# Reading the interface of a minibinder for an SseB-like protein

The target is an SseB-like protein from Actinomycetes, annotated as a type III secretion system protein. The sequence used here may be one domain of it.

Target sequence: MGDALEAVIAPPSLLRAVGSDLSAVVSVTLSEGLVLVPVTEALASGDDPAAEAPSGFVRLTVPLVERVTAWSARGPVAYVEADSFGGTGSQRALVWDRGVVDLGPLHLPVGEPTPGEGTPIARALRRPGVVVGPDERDEFDAAGLGAHRSTEAWAQVATPHDA

The site spans a helix, nearby strands and several loops, mixing hydrophobic and charged side chains. Against it sits a 65-residue minibinder.

Starting binder: QSFEEILKYFFKSEEDRELALSFAEKYEDLSSKEALKIIRKEYPNFDANIFLFAFVLYKLEKRAQ

Folding the sequences together gives this model.
């Protein structure tokens, strides 16, 4: 039984509501002035229920890319995927900033050791400014991403992001 | 980070990267659904979703300029 997380992490000021097309956006407040938006199937599909992610990604669909690109107009917006199946799970991450990809795509395959510069998620979280404290193992831990085991579990505790 | 670096992530050969770029330039006015149909027809040996993802990122980066 594995846990899988697909999420956007960014300062809340960047995630502005724009009409009814943001109804699928829910968020959870994290530390350090950031929020987590679980990328549910509804958010990933947008207005196109046939939307698909490229091979290797679970929920980084065209509608999601368009939304994250727009959100990043004034600062970094991270997208992360983690499959923590058996503790040897894979990770993928990108960061958009000022409307372009600023970091990634990054990928750590199942079973591969963590690179010296950190996991894809750790590197992505540095861009919006996550700092690792003395009691924390890495940026994933510092941001509290382990508080819930899955995208859907995060969505259960999230509140609608509506202006 | 540039579109060229994203192409290198998804496509190992220069020929494949050139094909992806030329497709995006030629069809930049098409919707993602229309582009996907053409990708499946003209490039059956590629992962269509990777090709489409590159197409979308091209359009978004060009719009940002």
């Amino acid at each position: 039984m594995g846990d899988a997380l697909e999420a956007v992490i960014a300062p809340p000021s960047l995630l502005r509501a724009v009409g009814s097309d943001l109804s699928a956006v829910v968020s959870v407040t994290l530390s350090e002035g950031l929020v987590l938006v679980p990328v549910t199937e509804a958010l990933a599909s947008g207005d196109d229920p046939a939307a698909e992610a490229p091979s290797g990604f679970v929920r980084l669909t065209v509608p999601l890319v368009e939304r994250v690109t727009a959100w990043s107009a004034r600062g970094p917006v991270a997208y992360v995927e983690a499959d923590s199946f058996g503790g040897t799970g894979s990770q993928r991450a990108l960061v958009w900033d000022r409307g372009v990809v600023d970091l990634g795509p990054l990928h750590l395959p199942v079973g591969e050791p963590t690179p010296g510069e950190g996991t894809p998620i750790a590197r992505a979280l540095r861009r919006p400014g996550v700092v690792v404290g003395p009691d924390e193992r890495d940026e994933f831990d510092a941001a509290g991403l382990g508080a819930h085991r899955s995208t859907e579990a995060w969505a259960q505790v999230a509140t609608p992001h509506d202006a | 980070q540039s579109f060229e670096e994203i192409l290198k992530y998804f496509f190992k050969s220069e020929e494949d990267r050139e094909l992806a770029l030329s497709f995006a330039e030629k069809y930049e006015d098409l919707s993602s659904k229309e582009a996907l149909k053409i990708i499946r027809k003209e490039y059956p040996n590629f992962d269509a979703n990777i090709f489409l993802f590159a197409f979308v990122l091209y359009k978004l980066e060009k719009r940002a300029q």

The binder's first helix lies against the target's Phe57, Val101 and Pro105, and its fourth runs from the target's Pro54 past Val62 to Val100. All structures and binding outcomes here are computed, not measured. Each mutant is compared with the reference, meaning the best design so far, and mutations always refer to the binder.

## 1. Y9E and V56L

What affinity change is predicted for Y9E with V56L? A large decrease. In the reference, binder Tyr9 rests on the target's Pro105 and hydrogen-bonds to its Arg92, while binder Val56 touches target Val62. The mutant cannot be placed with confidence. Glutamate might pair with arginine, but it offers no ring to cover a proline, and the larger leucine could also be at fault.

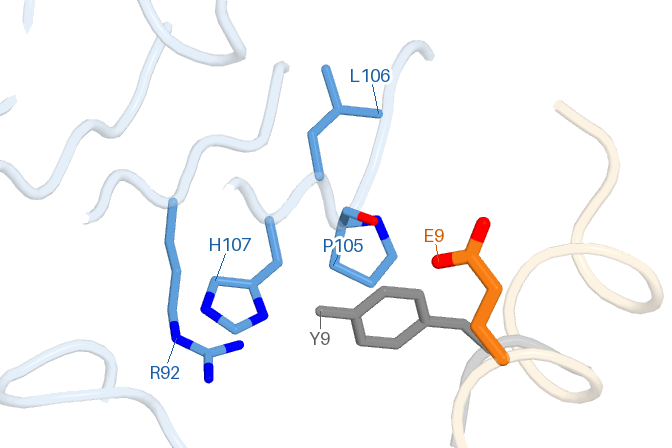
Y9E near target Arg92, Pro105 and His107, with the old side chain gray, the new one orange and target residues blue. These views use one predicted model apiece and draw its polar contacts as dashes; some don't hold up in repeat predictions, and the text doesn't count them.

## 2. I6Y and F10N

Is I6Y with F10N neutral for predicted binding? No, it is strongly detrimental. Binder Ile6 normally meets target Val101, and binder Phe10 meets target Phe57 and Pro105. No reliable pose emerges for the mutant, plausibly because these hydrophobic contacts suit neither a bulky tyrosine nor a small, polar asparagine.

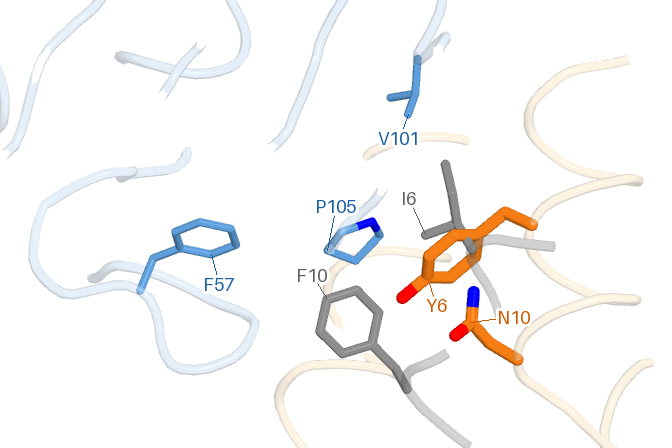
I6Y and F10N with target Phe57, Val101 and Pro105.

## 3. I6V, K33R, I50L and L60V

Suppose we swap in I6V, K33R, I50L and L60V. Is that a predicted upgrade? No, a downgrade. The original side chains contact the target's Val101, Asp48, Ser55 and Glu66, respectively, and the mutant's placement is uncertain. Each mutation is conservative, but the shorter valines may no longer reach their partners.

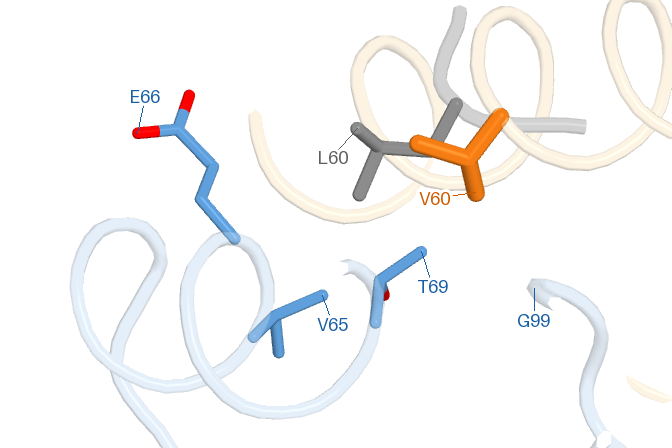
L60V beside target Val65, Glu66 and Thr69.

## 4. N45Q and F46V

Would you expect N45Q with F46V to destabilise the complex? No, its computed stability stays about the same. Neither loop position keeps steady contact with the target before or after, which probably explains the tolerance. The starting design remains the reference.

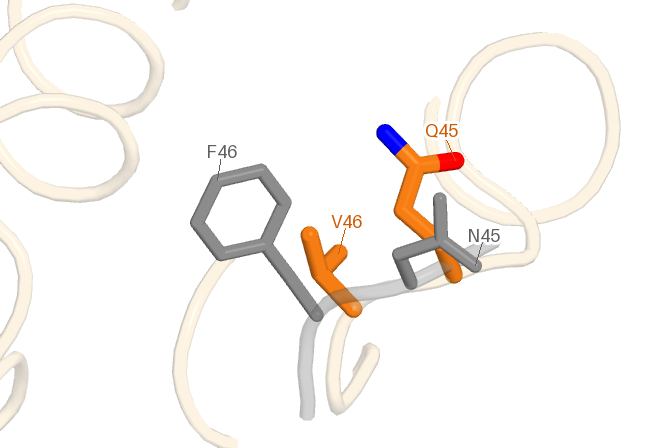
N45Q and F46V, with no target residue close enough to draw.

## 5. N45Q and E61R

Do N45Q and E61R make a better binder in the model? Yes, they do, and both carry forward into a new reference. Binder Gln45 stays clear of the target, and Arg61 leans on target Val100, as the glutamate did. Binder Ala64 gains contact with target Gly99, while binder Asp47 loses its hydrogen bond to target Ser55.

Since N45Q also appears in the neutral mutant above, E61R is the likelier contributor, though it is never tested alone. A positive charge may suit this acidic target, but no new salt bridge appears.

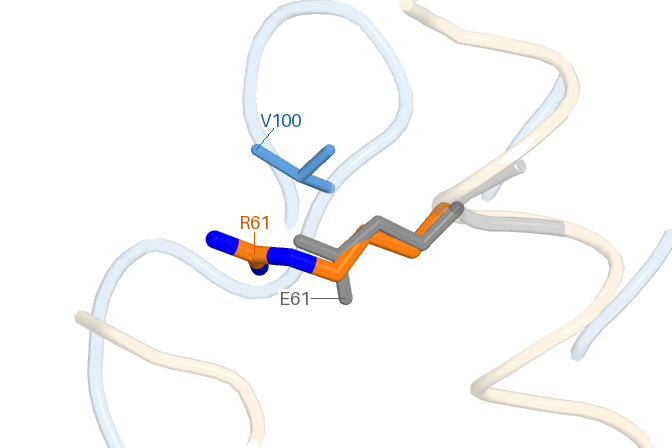
E61R next to target Val100.

## 6. Q1N and K33R

What affinity change is expected from Q1N with K33R? None to speak of. Binder Gln1 touches target Asp102 and hydrogen-bonds to the backbone of target Gly104, and the shorter asparagine gives up both. Meanwhile, binder Arg33 forms a salt bridge with target Asp48, which the lysine only grazes in the reference. The effects may cancel, or both may be small. Neither mutation is kept.

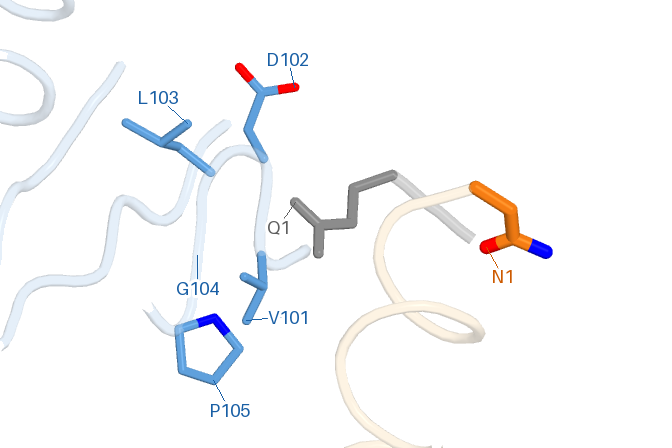
Q1N near target Asp102 and Gly104.

## 7. N49D and I50L

Is N49D with I50L a neutral change in the prediction? No, it is very harmful. Binder Asn49 hydrogen-bonds to target Glu52, and binder Ile50 lies against target Pro54 and Ser55. The mutant has no trustworthy pose. Aspartate would replace a hydrogen-bond donor with a negative charge facing another, a plausible cause, although leucine's different branching may contribute.

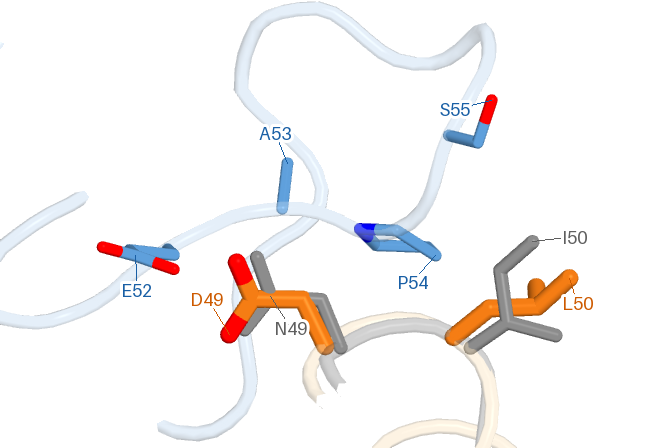
N49D and I50L laid onto the earlier design's pose, beside target Glu52, Pro54 and Ser55.

## 8. Q1S, Y9Q, N49I and R61F

Would Q1S, Y9Q, N49I and R61F together upgrade predicted binding? No, they are a steep downgrade, and the model cannot settle on a pose. The mutations remove the binder's Tyr9 ring from target Phe57 and Pro105, remove its Asn49 donor from target Glu52, and alter the side chains at target Gly104 and Val100. The blame cannot be divided.

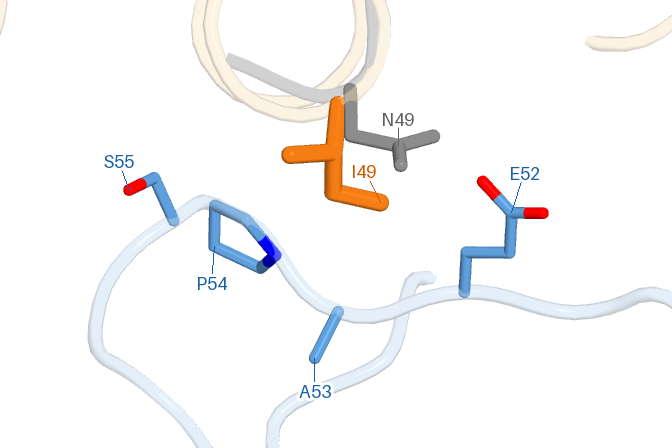
N49I laid onto the earlier design's pose, near target Glu52 and Pro54.

## 9. Y9H and D47S

Should Y9H with D47S destabilise the complex? Yes, the prediction is a severe destabilisation, with no dependable pose. Binder Asp47 has no steady target contact in the reference, so suspicion falls on position 9. Histidine is aromatic, but smaller and more polar than tyrosine, and may cover target Phe57 and Pro105 poorly.

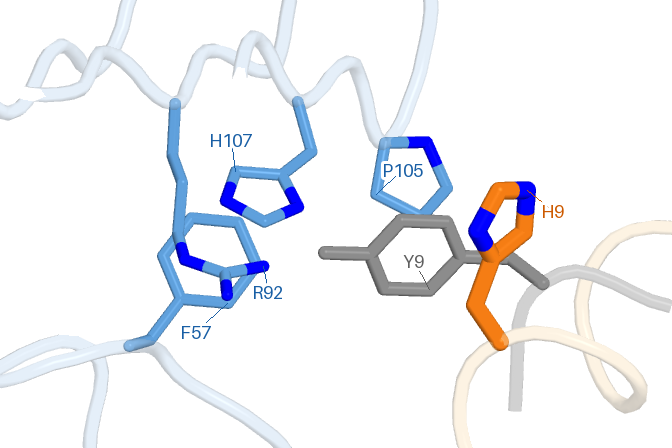
Y9H among target Phe57, Arg92, Pro105 and His107.

## 10. F10Y and S32D

Do F10Y and S32D make this a better binder? No, a much worse one by prediction, and its placement is unresolved. Binder Phe10 sits against target Pro54 and Pro105, where an added hydroxyl may not fit. Binder Ser32 only brushes target Val62 and Glu66, but an aspartate there could repel the glutamate.

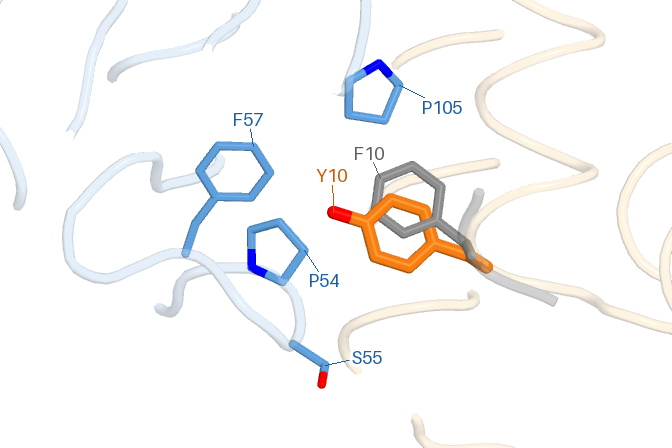
F10Y near target Pro54, Phe57 and Pro105.

## 11. N49R and I50M

How is affinity expected to change with N49R and I50M? Hardly at all. Binder Arg49 still touches target Glu52, but its hydrogen bonds go to the target's Ala53 backbone and Ser55 instead. Binder Met50 keeps target Ser55 and lets go of Pro54. Binder Asp47 regains its bond to target Ser55, while binder Phe10 slips off target Pro105. New polar contacts apparently offset lost packing, and the reference stands.

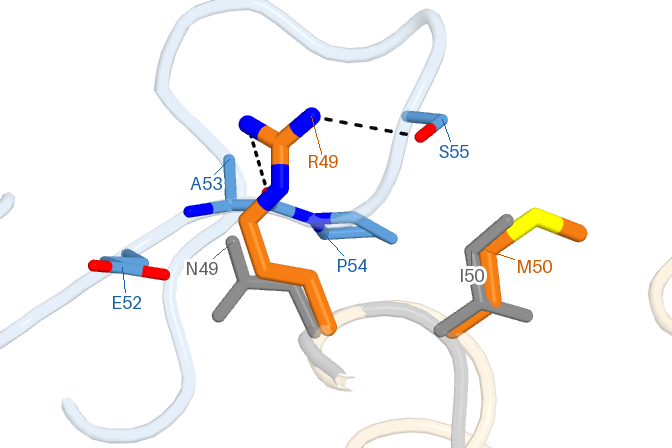
N49R and I50M along target Glu52, Ala53, Pro54 and Ser55.

## 12. Y9Q and F53I

Is Y9Q with F53I neutral as far as modelled binding goes? No, it is highly detrimental, and no convincing pose is found. Binder Phe53 spans the target's Pro54, Leu60 and Val65, a patch that isoleucine may be too small to fill. Binder position 9 loses its ring too, so neither loss can be judged separately.

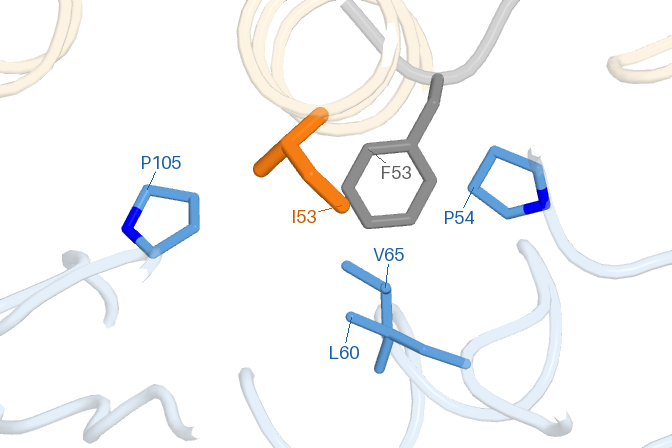
F53I facing target Pro54, Leu60 and Val65.

## 13. K33P and R40T

Suppose we introduce K33P and R40T. Is that an upgrade for predicted binding? No, a downgrade. Only a glancing contact between binder Lys33 and target Asp48 disappears, and position 40 has no steady partner either way, so contacts explain little. Proline may disturb the binder's third helix, or losing positive charge may weaken attraction to the target.

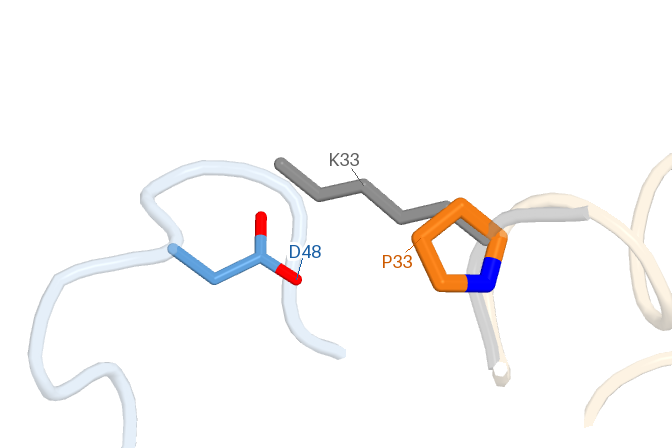
K33P near target Asp48.

## 14. L60M and R61A

Would you expect L60M with R61A to destabilise the complex? Yes, it is likely destabilised. Binder Met60 keeps the leucine's contacts with target Glu66 and Thr69, but Ala61 hardly reaches target Val100. Binder Ala64 also leaves target Gly99, and a new contact between binder Phe10 and target Phe57 evidently does not compensate. Losing arginine's reach or charge is the likelier cause.

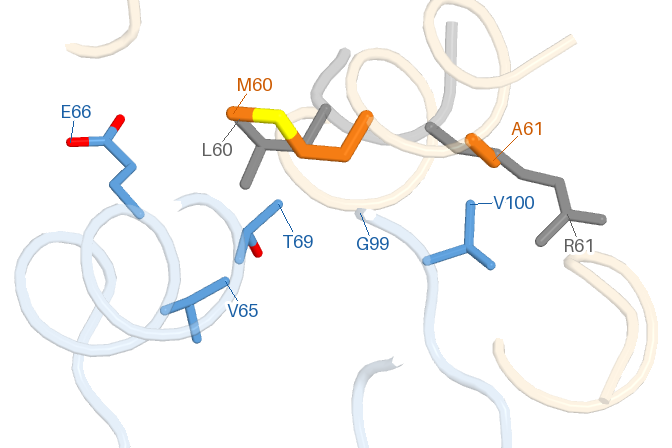
L60M and R61A with target Glu66, Thr69, Gly99 and Val100.

## 15. R40H, D47S, N49R and A64Q

Do R40H, D47S, N49R and A64Q improve the binder? No, it is predicted to be far worse and cannot be positioned reliably. Binder Arg40 and Asp47 have no steady partners in the reference. Glutamine may be too large where binder Ala64 meets target Gly99. Alternatively, N49R, tolerated earlier, may depend on the bond from binder Asp47 to target Ser55 that accompanied it then.

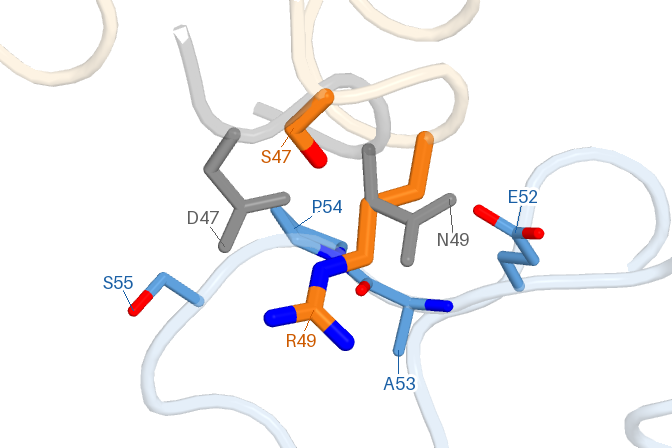
N49R and D47S near target Glu52, Ala53 and Ser55.

## 16. S2P and I50T

What is the expected affinity change for S2P with I50T? A large increase, and the reference now takes on both. Binder Thr50 keeps the isoleucine's contact with target Pro54 and adds a hydrogen bond to the backbone of target Ser55. Threonine branches like isoleucine but carries a hydroxyl, which suits a loop offering both a proline ring and an exposed backbone.

Binder Tyr9 also gains target His107, and binder Phe10 gains target Phe57. Binder Pro2 has no steady target contact, but it could help by stiffening the start of the first helix.

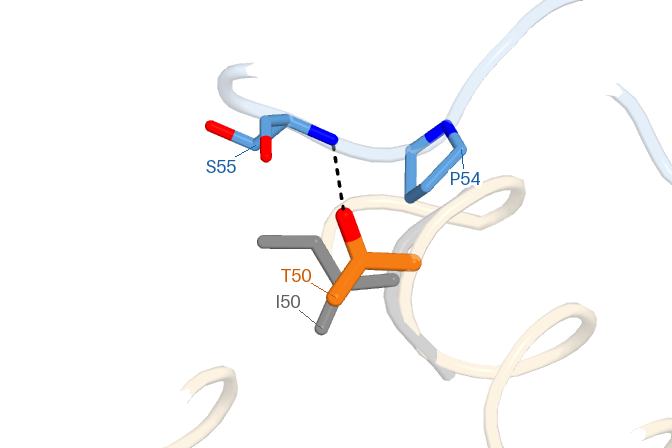
I50T beside target Pro54 and Ser55.

## 17. Y9I, F10Y, F46L and T50R

Is the combination of Y9I, F10Y, F46L and T50R neutral for predicted binding? No, it is deeply detrimental, leaving the pose in doubt. Binder Phe46 has no steady target contact, but the other mutations alter both rings over target Phe57 and Pro105 and remove the threonine bonded to target Ser55. Any of those could account for the decline.

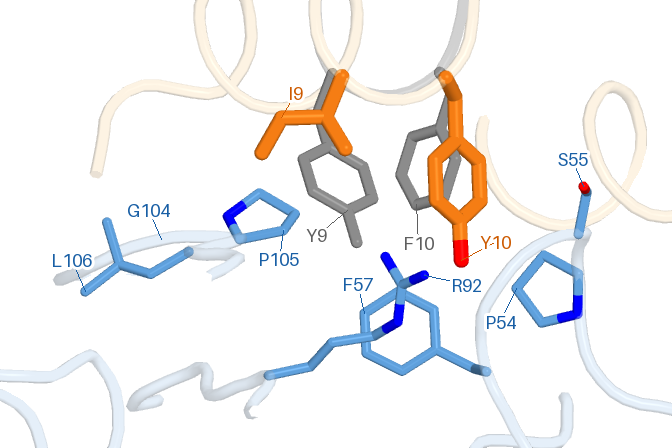
F10Y and Y9I laid onto the earlier design's pose, near target Phe57, Arg92 and Pro105.

## 18. Y9L, N49I, L60Q and A64T

Would swapping in Y9L, N49I, L60Q and A64T be an upgrade? No, a major predicted downgrade. Of the tyrosine's target partners, binder Leu9 keeps only Pro105, losing Phe57, Arg92 and His107. Binder Ile49 lies along target Glu52, Ala53 and Pro54 without the asparagine's hydrogen bond, and binder Gln1 detaches.

There are gains: binder Gln60 hydrogen-bonds to target Thr69 and Trp96, and binder Ser32 to target Glu66. Binder Thr64, meanwhile, meets target Val100 instead of Gly99. The new hydrogen bonds seem unable to repay the losses.

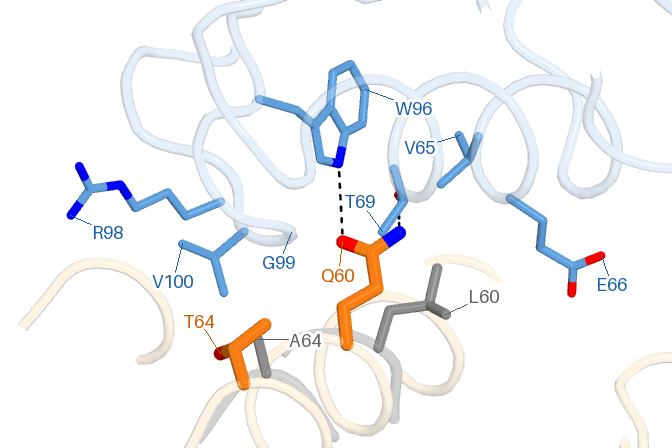
L60Q and A64T near target Thr69, Trp96, Gly99 and Val100.

## 19. Y9F, A20V, S32N and A54V

Would you expect Y9F, A20V, S32N and A54V to destabilise the complex? No, it is likely stabilised, and all are kept. Binder Phe9 gives up the hydrogen bond to target Arg92 but retains target Phe57, Pro105 and His107 and adds Leu106. This suggests that the ring matters more than the hydroxyl.

Binder Asn32 hydrogen-bonds to target Glu66, which the serine only skimmed, while binder Ile6 loses touch with target Pro105. Neither new valine contacts the target steadily, and no single mutation can claim the gain.

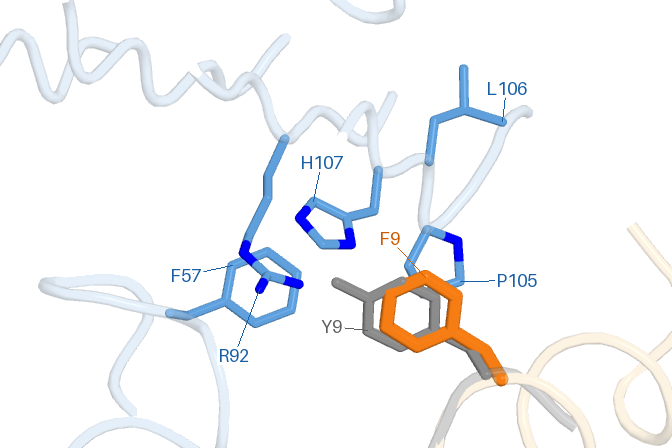
Y9F among target Phe57, Pro105, Leu106 and His107.

## What this target wants from a binder

The best design overall carries S2P, Y9F, A20V, S32N, N45Q, I50T, A54V and E61R. It is predicted to bind far better than the start, with a confidently modelled interface.

Final binder: QPFEEILKFFFKSEEDRELVLSFAEKYEDLSNKEALKIIRKEYPQFDANTFLFVFVLYKLRKRAQ

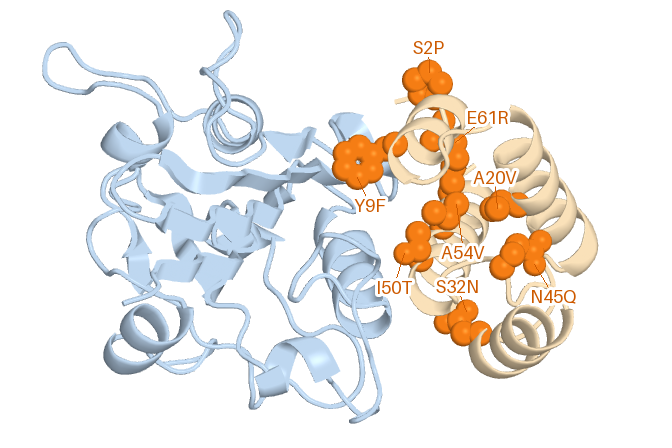
The final complex, with the target pale blue, the binder pale orange and side chains that differ from the start as orange spheres.

The predictions favor large hydrophobic rings at the heart of the interface: phenylalanine or tyrosine at binder position 9 and phenylalanine at 10, over target Phe57 and Pro105, and phenylalanine at 53, against target Pro54, Leu60 and Val65. Around them, binder Ile6 covers target Val101, binder Leu52 and Val56 meet target Val62, and binder Leu60 lies on target Glu66 and Thr69.

At the edges, the predictions favor neutral hydrogen-bond donors: binder Asn32 for target Glu66, binder Asn49 for target Glu52, and binder Thr50 for the target's Ser55 backbone. A long arginine at binder position 61 and a small alanine at 64 suit target Val100 and Gly99.

They disfavor shrinking the rings or making them more polar, placing aspartate opposite the target's glutamates, and putting proline in the binder's third helix. Because every mutant combines several mutations, these preferences remain inferences from the overall pattern.